A tryptophan on one helix marks the site on bacterial SdhE, an FAD assembly factor, where this nanobody is modelled to sit. Around it lie glutamates, other aromatic side chains and a short, arginine-rich loop. All structures and outcomes here are computed, and none has been measured.

Target: MNIVLTKNEALVLFEFLSRFNESDKKELFEDQAEEKVLWDIEALLERQLSEPFRRNYSKIIKQAREQVRDEIE

Starting nanobody: QVQLQESGGGLVQAGGSLRLSCAASGYTGSIRMTGWYRQAPGKEREFVAAIMLLGTTEYADSVKGRFTISRDNAKNTVYLQMNSLKPEDTAVYYCAARLSYDDDEYYWGQGTQVTVSS

The two are predicted to dock like this:
């Protein structure tokens, strides 16, 4: 099964998962399998993305978030 | 604050091998990225190799196939195995760490000299 993300969507999801998976949030899961899948997705994204290696990654992620988000009224 | 200590540098003949170590201390969280940079006299510091938290690696083209970065989580230590060394690999090698992907700040070790003779 394949899921297609844009580059910006992949960056935003990776950045979120990198924080979320390190947090203490066991009460949010109905089963450990849910936690495992989120770690698996982070690892898959990590393998596909070169941007986290760049020194200006914070600017790249800021721009990705701006492109992905809904506009603020 | 995180502290990085390099070791394993030295003098080696061309074609030889060295293994550099970078031990991290003074930080209780996960280090998102640990890598190696090098600086030859009169040149800018350049990227060599890095490893991210979940094991993804990247290498400079000039070292691909010769250098291997790895990590031992039990020892909080990252290694750079350098094989088939060339005189052009002569430099001070620095360990660098990024604690968060959201922060562009790197923490640096003091460096270890690698000298490759003909």
């Amino acid at each position: 099964m394949n899921i297609v993300l844009t580059k910006n969507e992949a960056l935003v999801l990776f950045e979120f998962l990198s924080r979320f998976n390190e947090s203490d949030k066991k009460e949010l899961f109905e089963d450990q399998a849910e936690e495992k899948v989120l770690w698996d997705i982070e690892a898959l994204l990590e393998r596909q993305l070169s941007e986290p290696f760049r020194r200006n990654y914070s600017k790249i992620i800021k721009q990705a978030r701006e492109q992905v988000r809904d506009e603020i009224e | 604050q995180v502290q990085l200590q390099e070791s394993g540098g030295g003098l080696v003949q061309a074609g030889g091998s060295l293994r550099l170590s970078c031990a991290a201390s003074g930080y209780t969280g996960s280090i998102r990225m640990t890598g190696w940079y090098r600086q030859a006299p009169g040149k800018e510091r350049e990227f060599v190799a890095a490893i991210m938290l979940l094991g993804t690696t990247e290498y400079a083209d000039s070292v691909k196939g010769r250098f291997t970065i790895s990590r031992d989580n039990a020892k909080n230590t990252v290694y750079l195995q350098m094989n088939s060394l060339k005189p052009e690999d002569t430099a001070v090698y620095y360990c660098a760490a990024r604690l968060s992907y959201d922060d562009d700040e790197y923490y640096w070790g003091q460096g270890t000299q690698v000298t490759v003779s003909s």

Numbering runs sequentially along each chain rather than by an antibody scheme. Every change is to the binder, and each candidate is built from and compared with the current lead, initially the starting nanobody.

## Candidate 1

Y101 in CDR3 rests against target F14, S18, P52 and Y57. Is the target predicted to be held less tightly after Y101→F?

Result: No, about equally tightly, and the lead stays. F101 keeps these contacts except target S18, while binder R98 loses its hydrogen bond to the target P52 backbone. The hydroxyl seems dispensable.

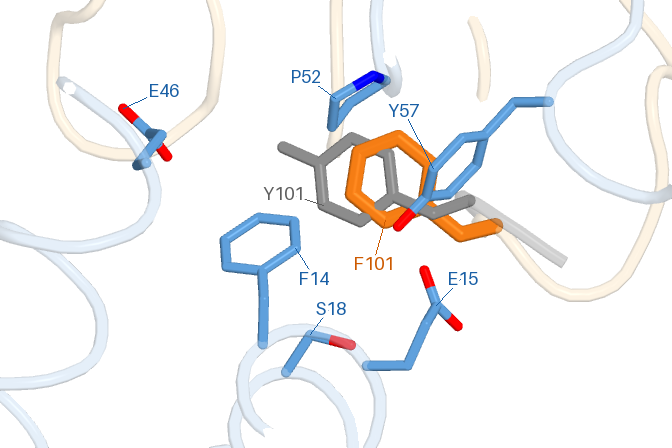
Y101→F near target F14, S18, P52 and Y57, with the old side chain gray, the new one orange and target residues blue. In every panel, a dashed line is a polar contact in that particular model; the text follows the consensus of the predictions, so the two can differ.

## Candidate 2

R32 in CDR1 hydrogen-bonds to the backbone of target S18. In CDR2, L54 lies against target W39, E42, A43 and E46, and the backbones of L54 and G55 bond to that E46. After R32→G/L54→V/G55→L, is predicted binding stronger or weaker?

Result: Much weaker, with no reliable placement on the target. Removing an arginine, shortening a leucine or crowding a glycine position could each be responsible.

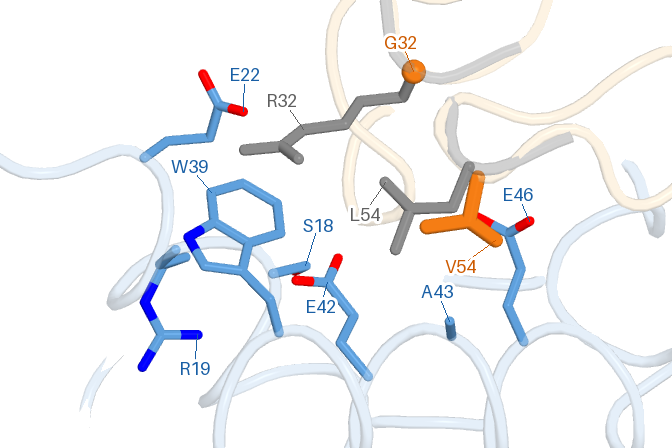
L54→V and R32→G overlaid on the lead's pose, near target S18, E22, W39 and E46.

## Candidate 3

L54 nestles among target W39, E42, A43 and E46. What is the expected outcome of L54→S alone?

Result: Binding is likely to be severely impaired, and the model cannot settle on a pose. Serine is small and polar, so it probably leaves bare the tryptophan and neighboring helix surface that leucine covers.

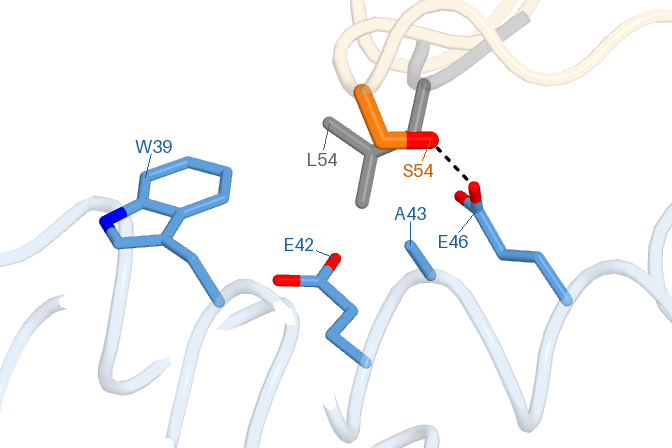
L54→S beside target W39, E42, A43 and E46.

## Candidate 4

M52 in CDR2 touches target E46, P52 and F53. Is the M52→L variant predicted to be a poorer binder?

Result: No, a far better one, and it becomes the current lead. L52 touches the same residues, and binder R98 loses its bond to the target P52 backbone, so the contacts do not explain the gain. Branched, less flexible leucine may simply fit this hydrophobic patch better.

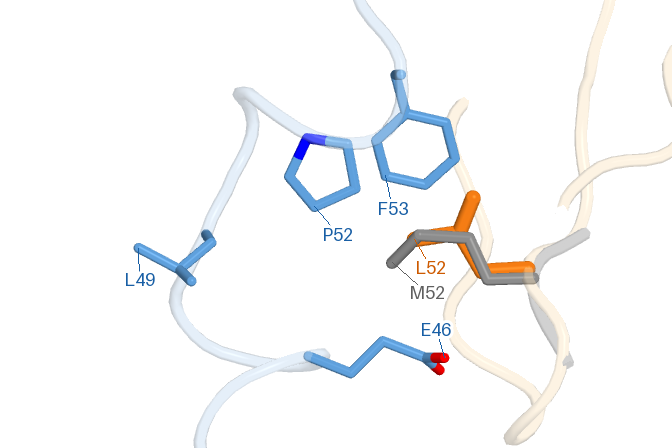
M52→L beside target E46, L49, P52 and F53.

## Candidate 5

M33 in CDR1 and A50 in CDR2 both touch target F53. T56 in CDR2 lies against target E46, R47 and F53, hydrogen-bonding to E46 through backbone and side chain. Does M33→V/A50→F/T56→R make a better predicted binder?

Result: No, a far poorer one, without a dependable pose. All three changes surround target F53, and the two larger side chains may crowd it, though no single cause is isolated.

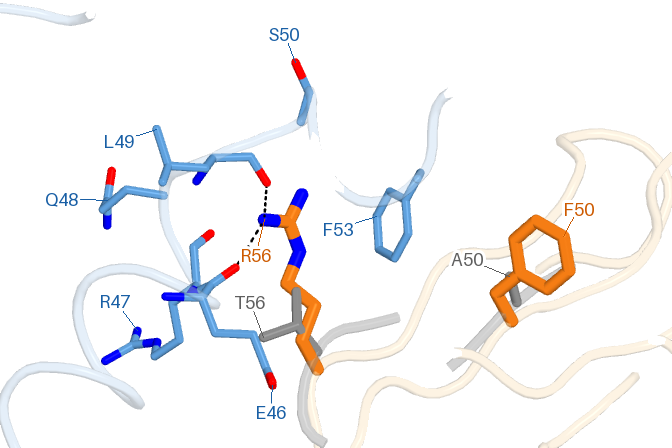
T56→R and A50→F near target E46, R47 and F53.

## Candidate 6

L54 sits by target W39. In CDR3, R98 bonds to the backbone of target R54 and R55, while D104 touches target R55 and N56 and hydrogen-bonds to S58. Should the target be held less tightly after L54→P/R98→I/D104→V?

Result: Yes, far less tightly by prediction, and the pose is uncertain. Proline has no backbone NH, and neither isoleucine nor valine can make side-chain hydrogen bonds, so several attachments may fail together.

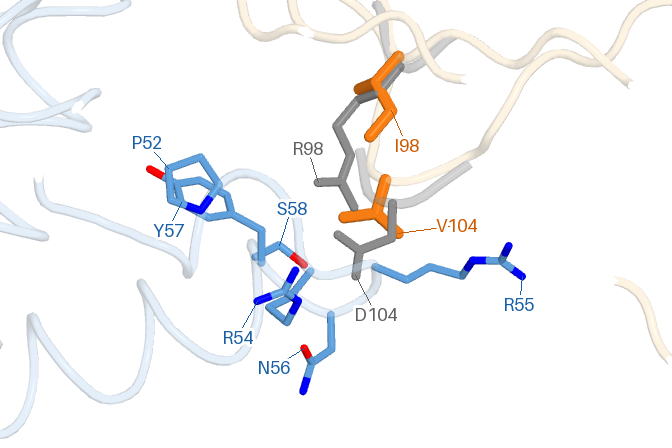
D104→V and R98→I overlaid on the lead's pose, near target R54, R55, N56 and S58.

## Candidate 7

L52 meets target E46, P52 and F53, R98 holds the backbone of target R54 and R55, and Y101 touches target F14, S18, P52 and Y57. After L52→R/R98→K/Y101→W, is modelled binding stronger or weaker?

Result: Much weaker, it seems, and no trustworthy complex emerges. A charge on the hydrophobic patch is a plausible cause, but so are lysine's more limited hydrogen bonding and tryptophan's bulk.

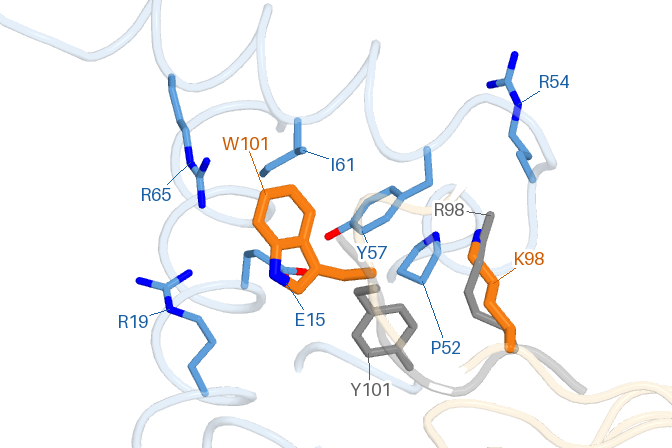
Y101→W and R98→K near target E15, P52, R54 and Y57.

## Candidate 8

S100 in CDR3 has no consistent contact with the target. How is S100→L expected to compare with the lead?

Result: Binding is likely comparable, so the change is not kept. L100 reaches target S18 and E22. Binder R32 trades target S18 and E22 for Y57 and a salt bridge with E15, binder L53 gains target E22, and binder R98 releases the target R55 backbone. Gains and losses may cancel.

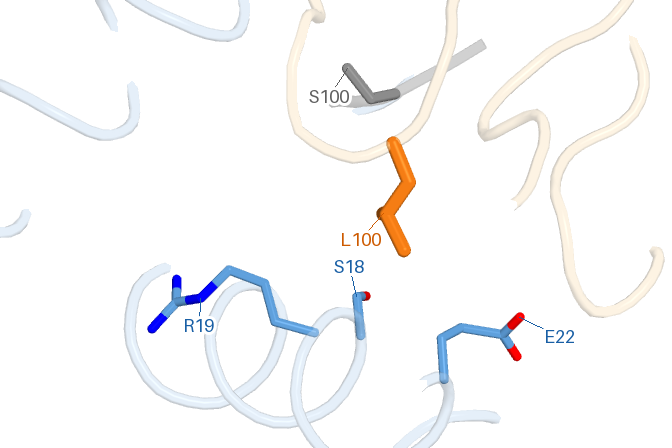
S100→L beside target S18, R19 and E22.

## Candidate 9

L52 rests on target E46, P52 and F53, L54 on the helix bearing target W39, and Y101 near target F14 and Y57. Is L52→Y/L54→V/Y101→F predicted to be a poorer binder?

Result: Yes, far poorer, with no convincing pose. Y101→F alone was neutral in the starting nanobody, so suspicion falls on the two leucine replacements, one bulkier and one shorter.

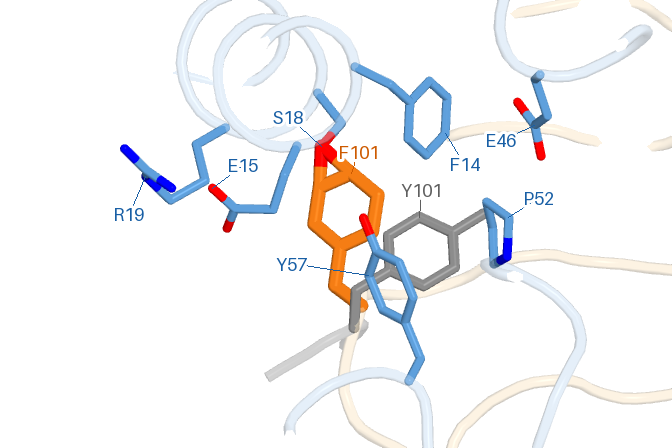
Y101→F near target F14, S18, P52 and Y57.

## Candidate 10

M33 touches target F53, L53 in CDR2 only grazes target E22 and E46, and T56 bonds to target E46 beside R47 and F53. Does M33→I/L53→Y/T56→K give a better predicted binder?

Result: No, a far poorer one. I33 only brushes target P52 and F53, Y53 reaches target W39, and K56 exchanges the side-chain bond to target E46 for bonds to the R47 and L49 backbone. CDR3 shifts too, with R98 and D104 losing some contacts on the target's loop side. The new contacts may come at the expense of overall fit, but no one change can be blamed.

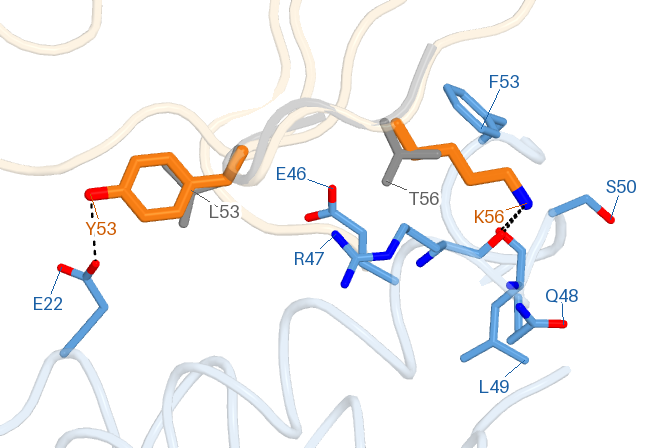
T56→K and L53→Y near target E22, E46, R47, L49 and F53.

## Candidate 11

D104 touches target R55 and N56 and hydrogen-bonds to both the backbone and side chain of target S58. Is the target predicted to be held less tightly after D104→L?

Result: Yes, less tightly. L104 merely rests against target S58. In this setting, nonpolar contact apparently cannot repay the lost hydrogen bonds.

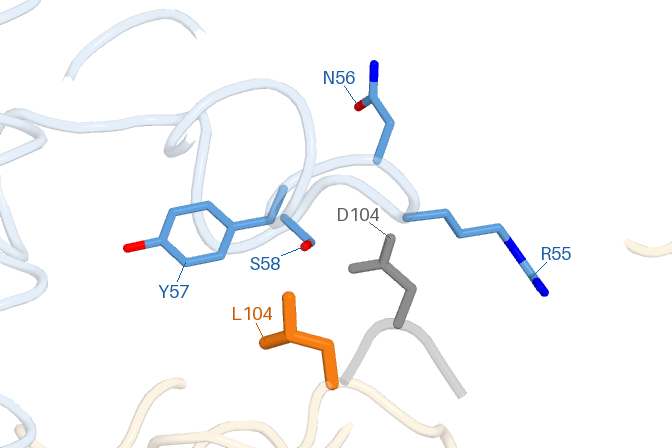
D104→L beside target R55, N56, Y57 and S58.

## Candidate 12

Y106 in CDR3 lies against target R55. After Y106→F, is predicted binding stronger or weaker?

Result: Apparently neither, and the lead stays. F106 keeps the contact, although binder R98 loses its bond to the target R55 backbone. The ring seems sufficient, as suits a flat surface lying against arginine.

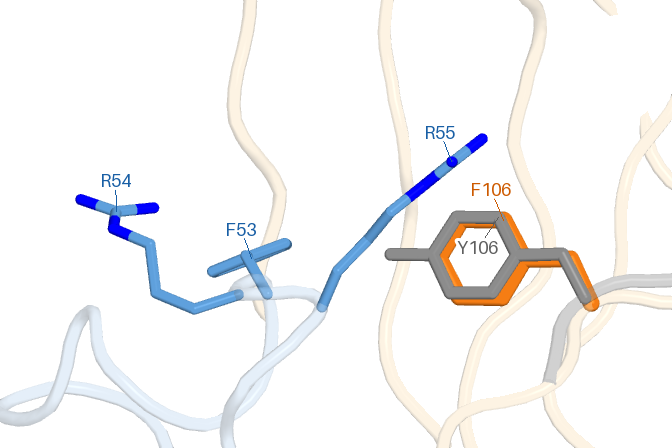
Y106→F near target F53, R54 and R55.

## Candidate 13

D102 in CDR3 makes only glancing contact with target S58. What is the expected outcome of D102→S?

Result: Binding is likely comparable, and the change is not adopted. S102 stays just as peripheral, suggesting that the negative charge contributes little.

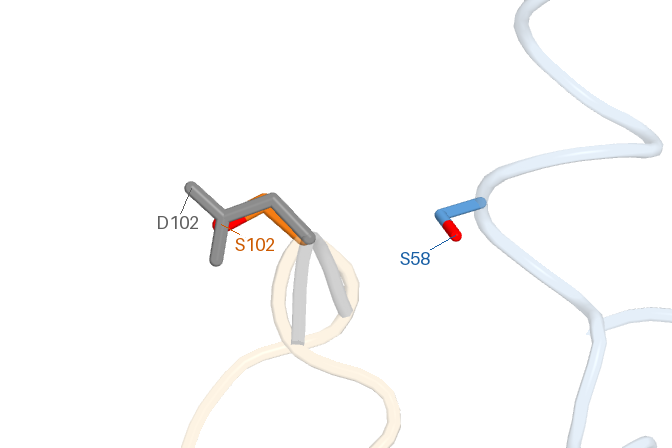
D102→S near target S58.

## Candidate 14

R32 bonds to the target S18 backbone and touches target E22, R98 bonds to the backbone of target R54 and R55, and Y106 lies on target R55. Is R32→L/R98→Y/Y106→S predicted to be a poorer binder?

Result: Yes, far poorer, and its placement is unresolved. Two hydrogen-bonding arginines and an aromatic ring disappear at once, probably loosening both sides of the site. Their separate shares are unknown.

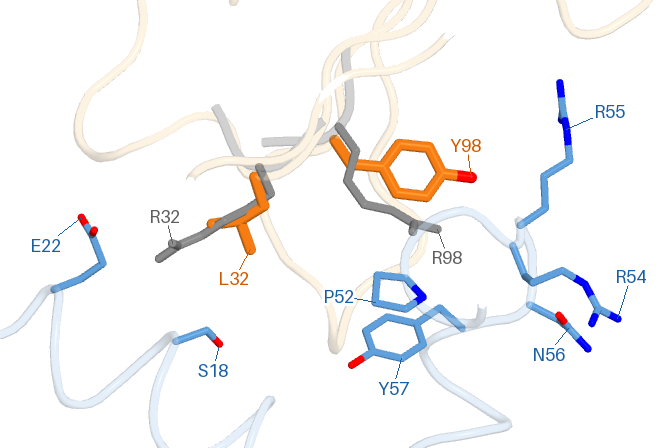
R98→Y and R32→L near target S18, E22, R54 and R55.

## Candidate 15

In the lead, D104 still bonds to target S58 and touches R55 and N56. Does D104→Y make a better predicted binder?

Result: No, a poorer one. Y104 only leans on target S58, and a new hydrogen bond from binder Y101 to target E46 does not compensate. As with leucine, losing aspartate's bonds is the likely cost.

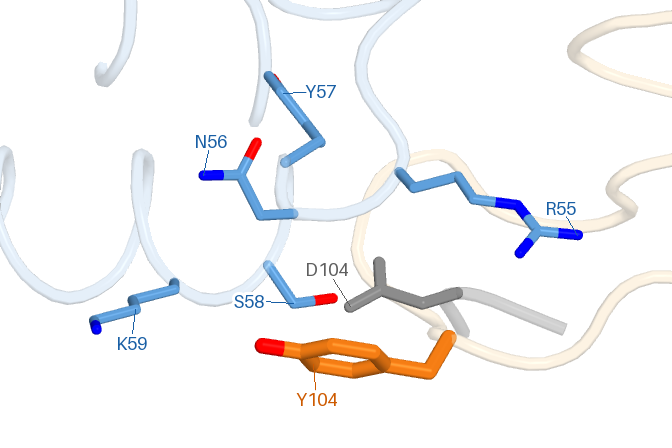
D104→Y beside target R55, N56, S58 and K59.

## Candidate 16

T56 touches target E46, R47 and F53 and bonds to E46 through both backbone and side chain. Is the target predicted to be held less tightly after T56→G?

Result: No, about equally tightly, and the lead stays. G56 retains only the backbone bond to target E46. Threonine's side chain therefore seems to add little, and its loss alone is unlikely to explain candidates 5 and 10.

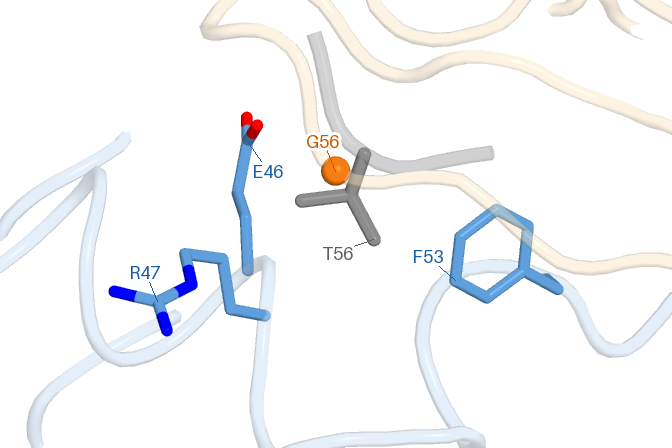
T56→G beside target E46, R47 and F53.

## Candidate 17

S30 in CDR1 hydrogen-bonds to target E22, L53 grazes target E22 and E46, and D104 bonds to target S58. After S30→G/L53→R/D104→L, is modelled binding stronger or weaker?

Result: Stronger, it seems, and this becomes the current lead. R53 lies against target E22 and W39, forms a salt bridge with E42 and bonds to E46 through its backbone. G30 hardly meets target E22, and L104 has no lasting contact. Binder R32 swaps its target S18 backbone bond for a salt bridge with E15, while binder Y101 moves from target F14 and S18 to S58 and I61.

Arginine suits this acidic, aromatic corner, and D104→L alone was unfavorable, so R53 is a plausible source of the gain. The three changes arrive together, however, and its role remains an inference.

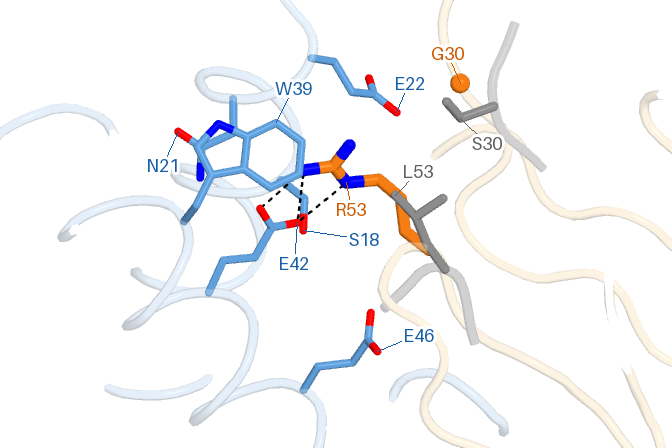
L53→R and S30→G near target E22, W39, E42 and E46.

## Candidate 18

S100 still lacks a steady target contact in the new lead. How is S100→L expected to compare with that lead?

Result: Binding is likely improved, and the change is kept. L100 lies across target S18, R19 and E22. Binder R32 gives up a salt bridge with target E22 but hydrogen-bonds to S18 and settles against F14 and Y57, while binder M33 leaves target F53. The same change was neutral in candidate 8, so its benefit appears to depend on the rearranged interface.

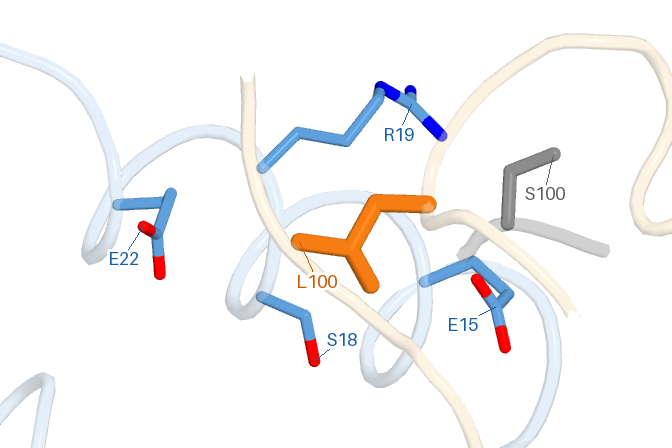
S100→L beside target E15, S18, R19 and E22.

## The best design

Candidate 18 is the best overall. It carries S30→G/M52→L/L53→R/S100→L/D104→L, has a confidently modelled interface and is predicted to bind far better than the starting nanobody.

Final sequence: QVQLQESGGGLVQAGGSLRLSCAASGYTGGIRMTGWYRQAPGKEREFVAAILRLGTTEYADSVKGRFTISRDNAKNTVYLQMNSLKPEDTAVYYCAARLLYDDLEYYWGQGTQVTVSS

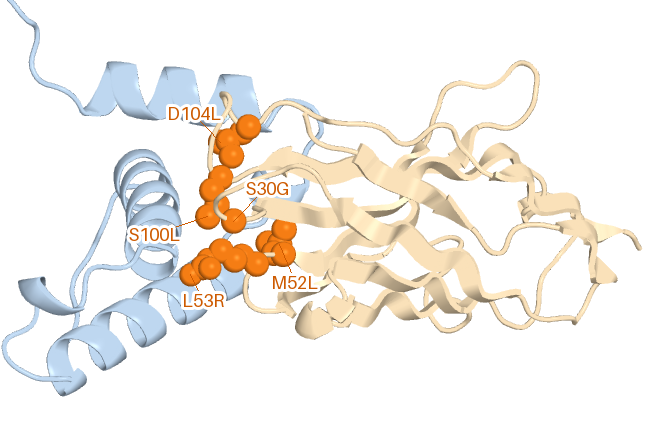
The final complex, with the target pale blue, the binder pale orange and side chains that differ from the start as orange spheres.

## What this target wants

The predictions favor two leucines in CDR2, with L52 on target P52 and F53 and L54 beside target W39 and A43. These have the clearest support from single changes. The binder backbone from positions 53 to 56 hydrogen-bonds to target E46.

Arginines appear to suit the surrounding surface. Binder R53 pairs with target E22 and E42, R32 pairs with target E15, and R98 holds the backbone of target R54 and R55, although none is tested alone. In CDR3, the models favor leucine at 100 once its neighbors have shifted, and either tyrosine or phenylalanine serves at 106, against target R55. The hydroxyl at 101, the charge at 102 and the side chain at 56 seem optional in the leads where they are tested.

The predictions argue against a small polar residue at binder position 54, and against combinations that crowd target F53 or replace R32 or R98. They also discourage replacing D104 with leucine or tyrosine on its own. Leucine finds a place there, against target E15, Y57, S58 and I61, only alongside the other changes.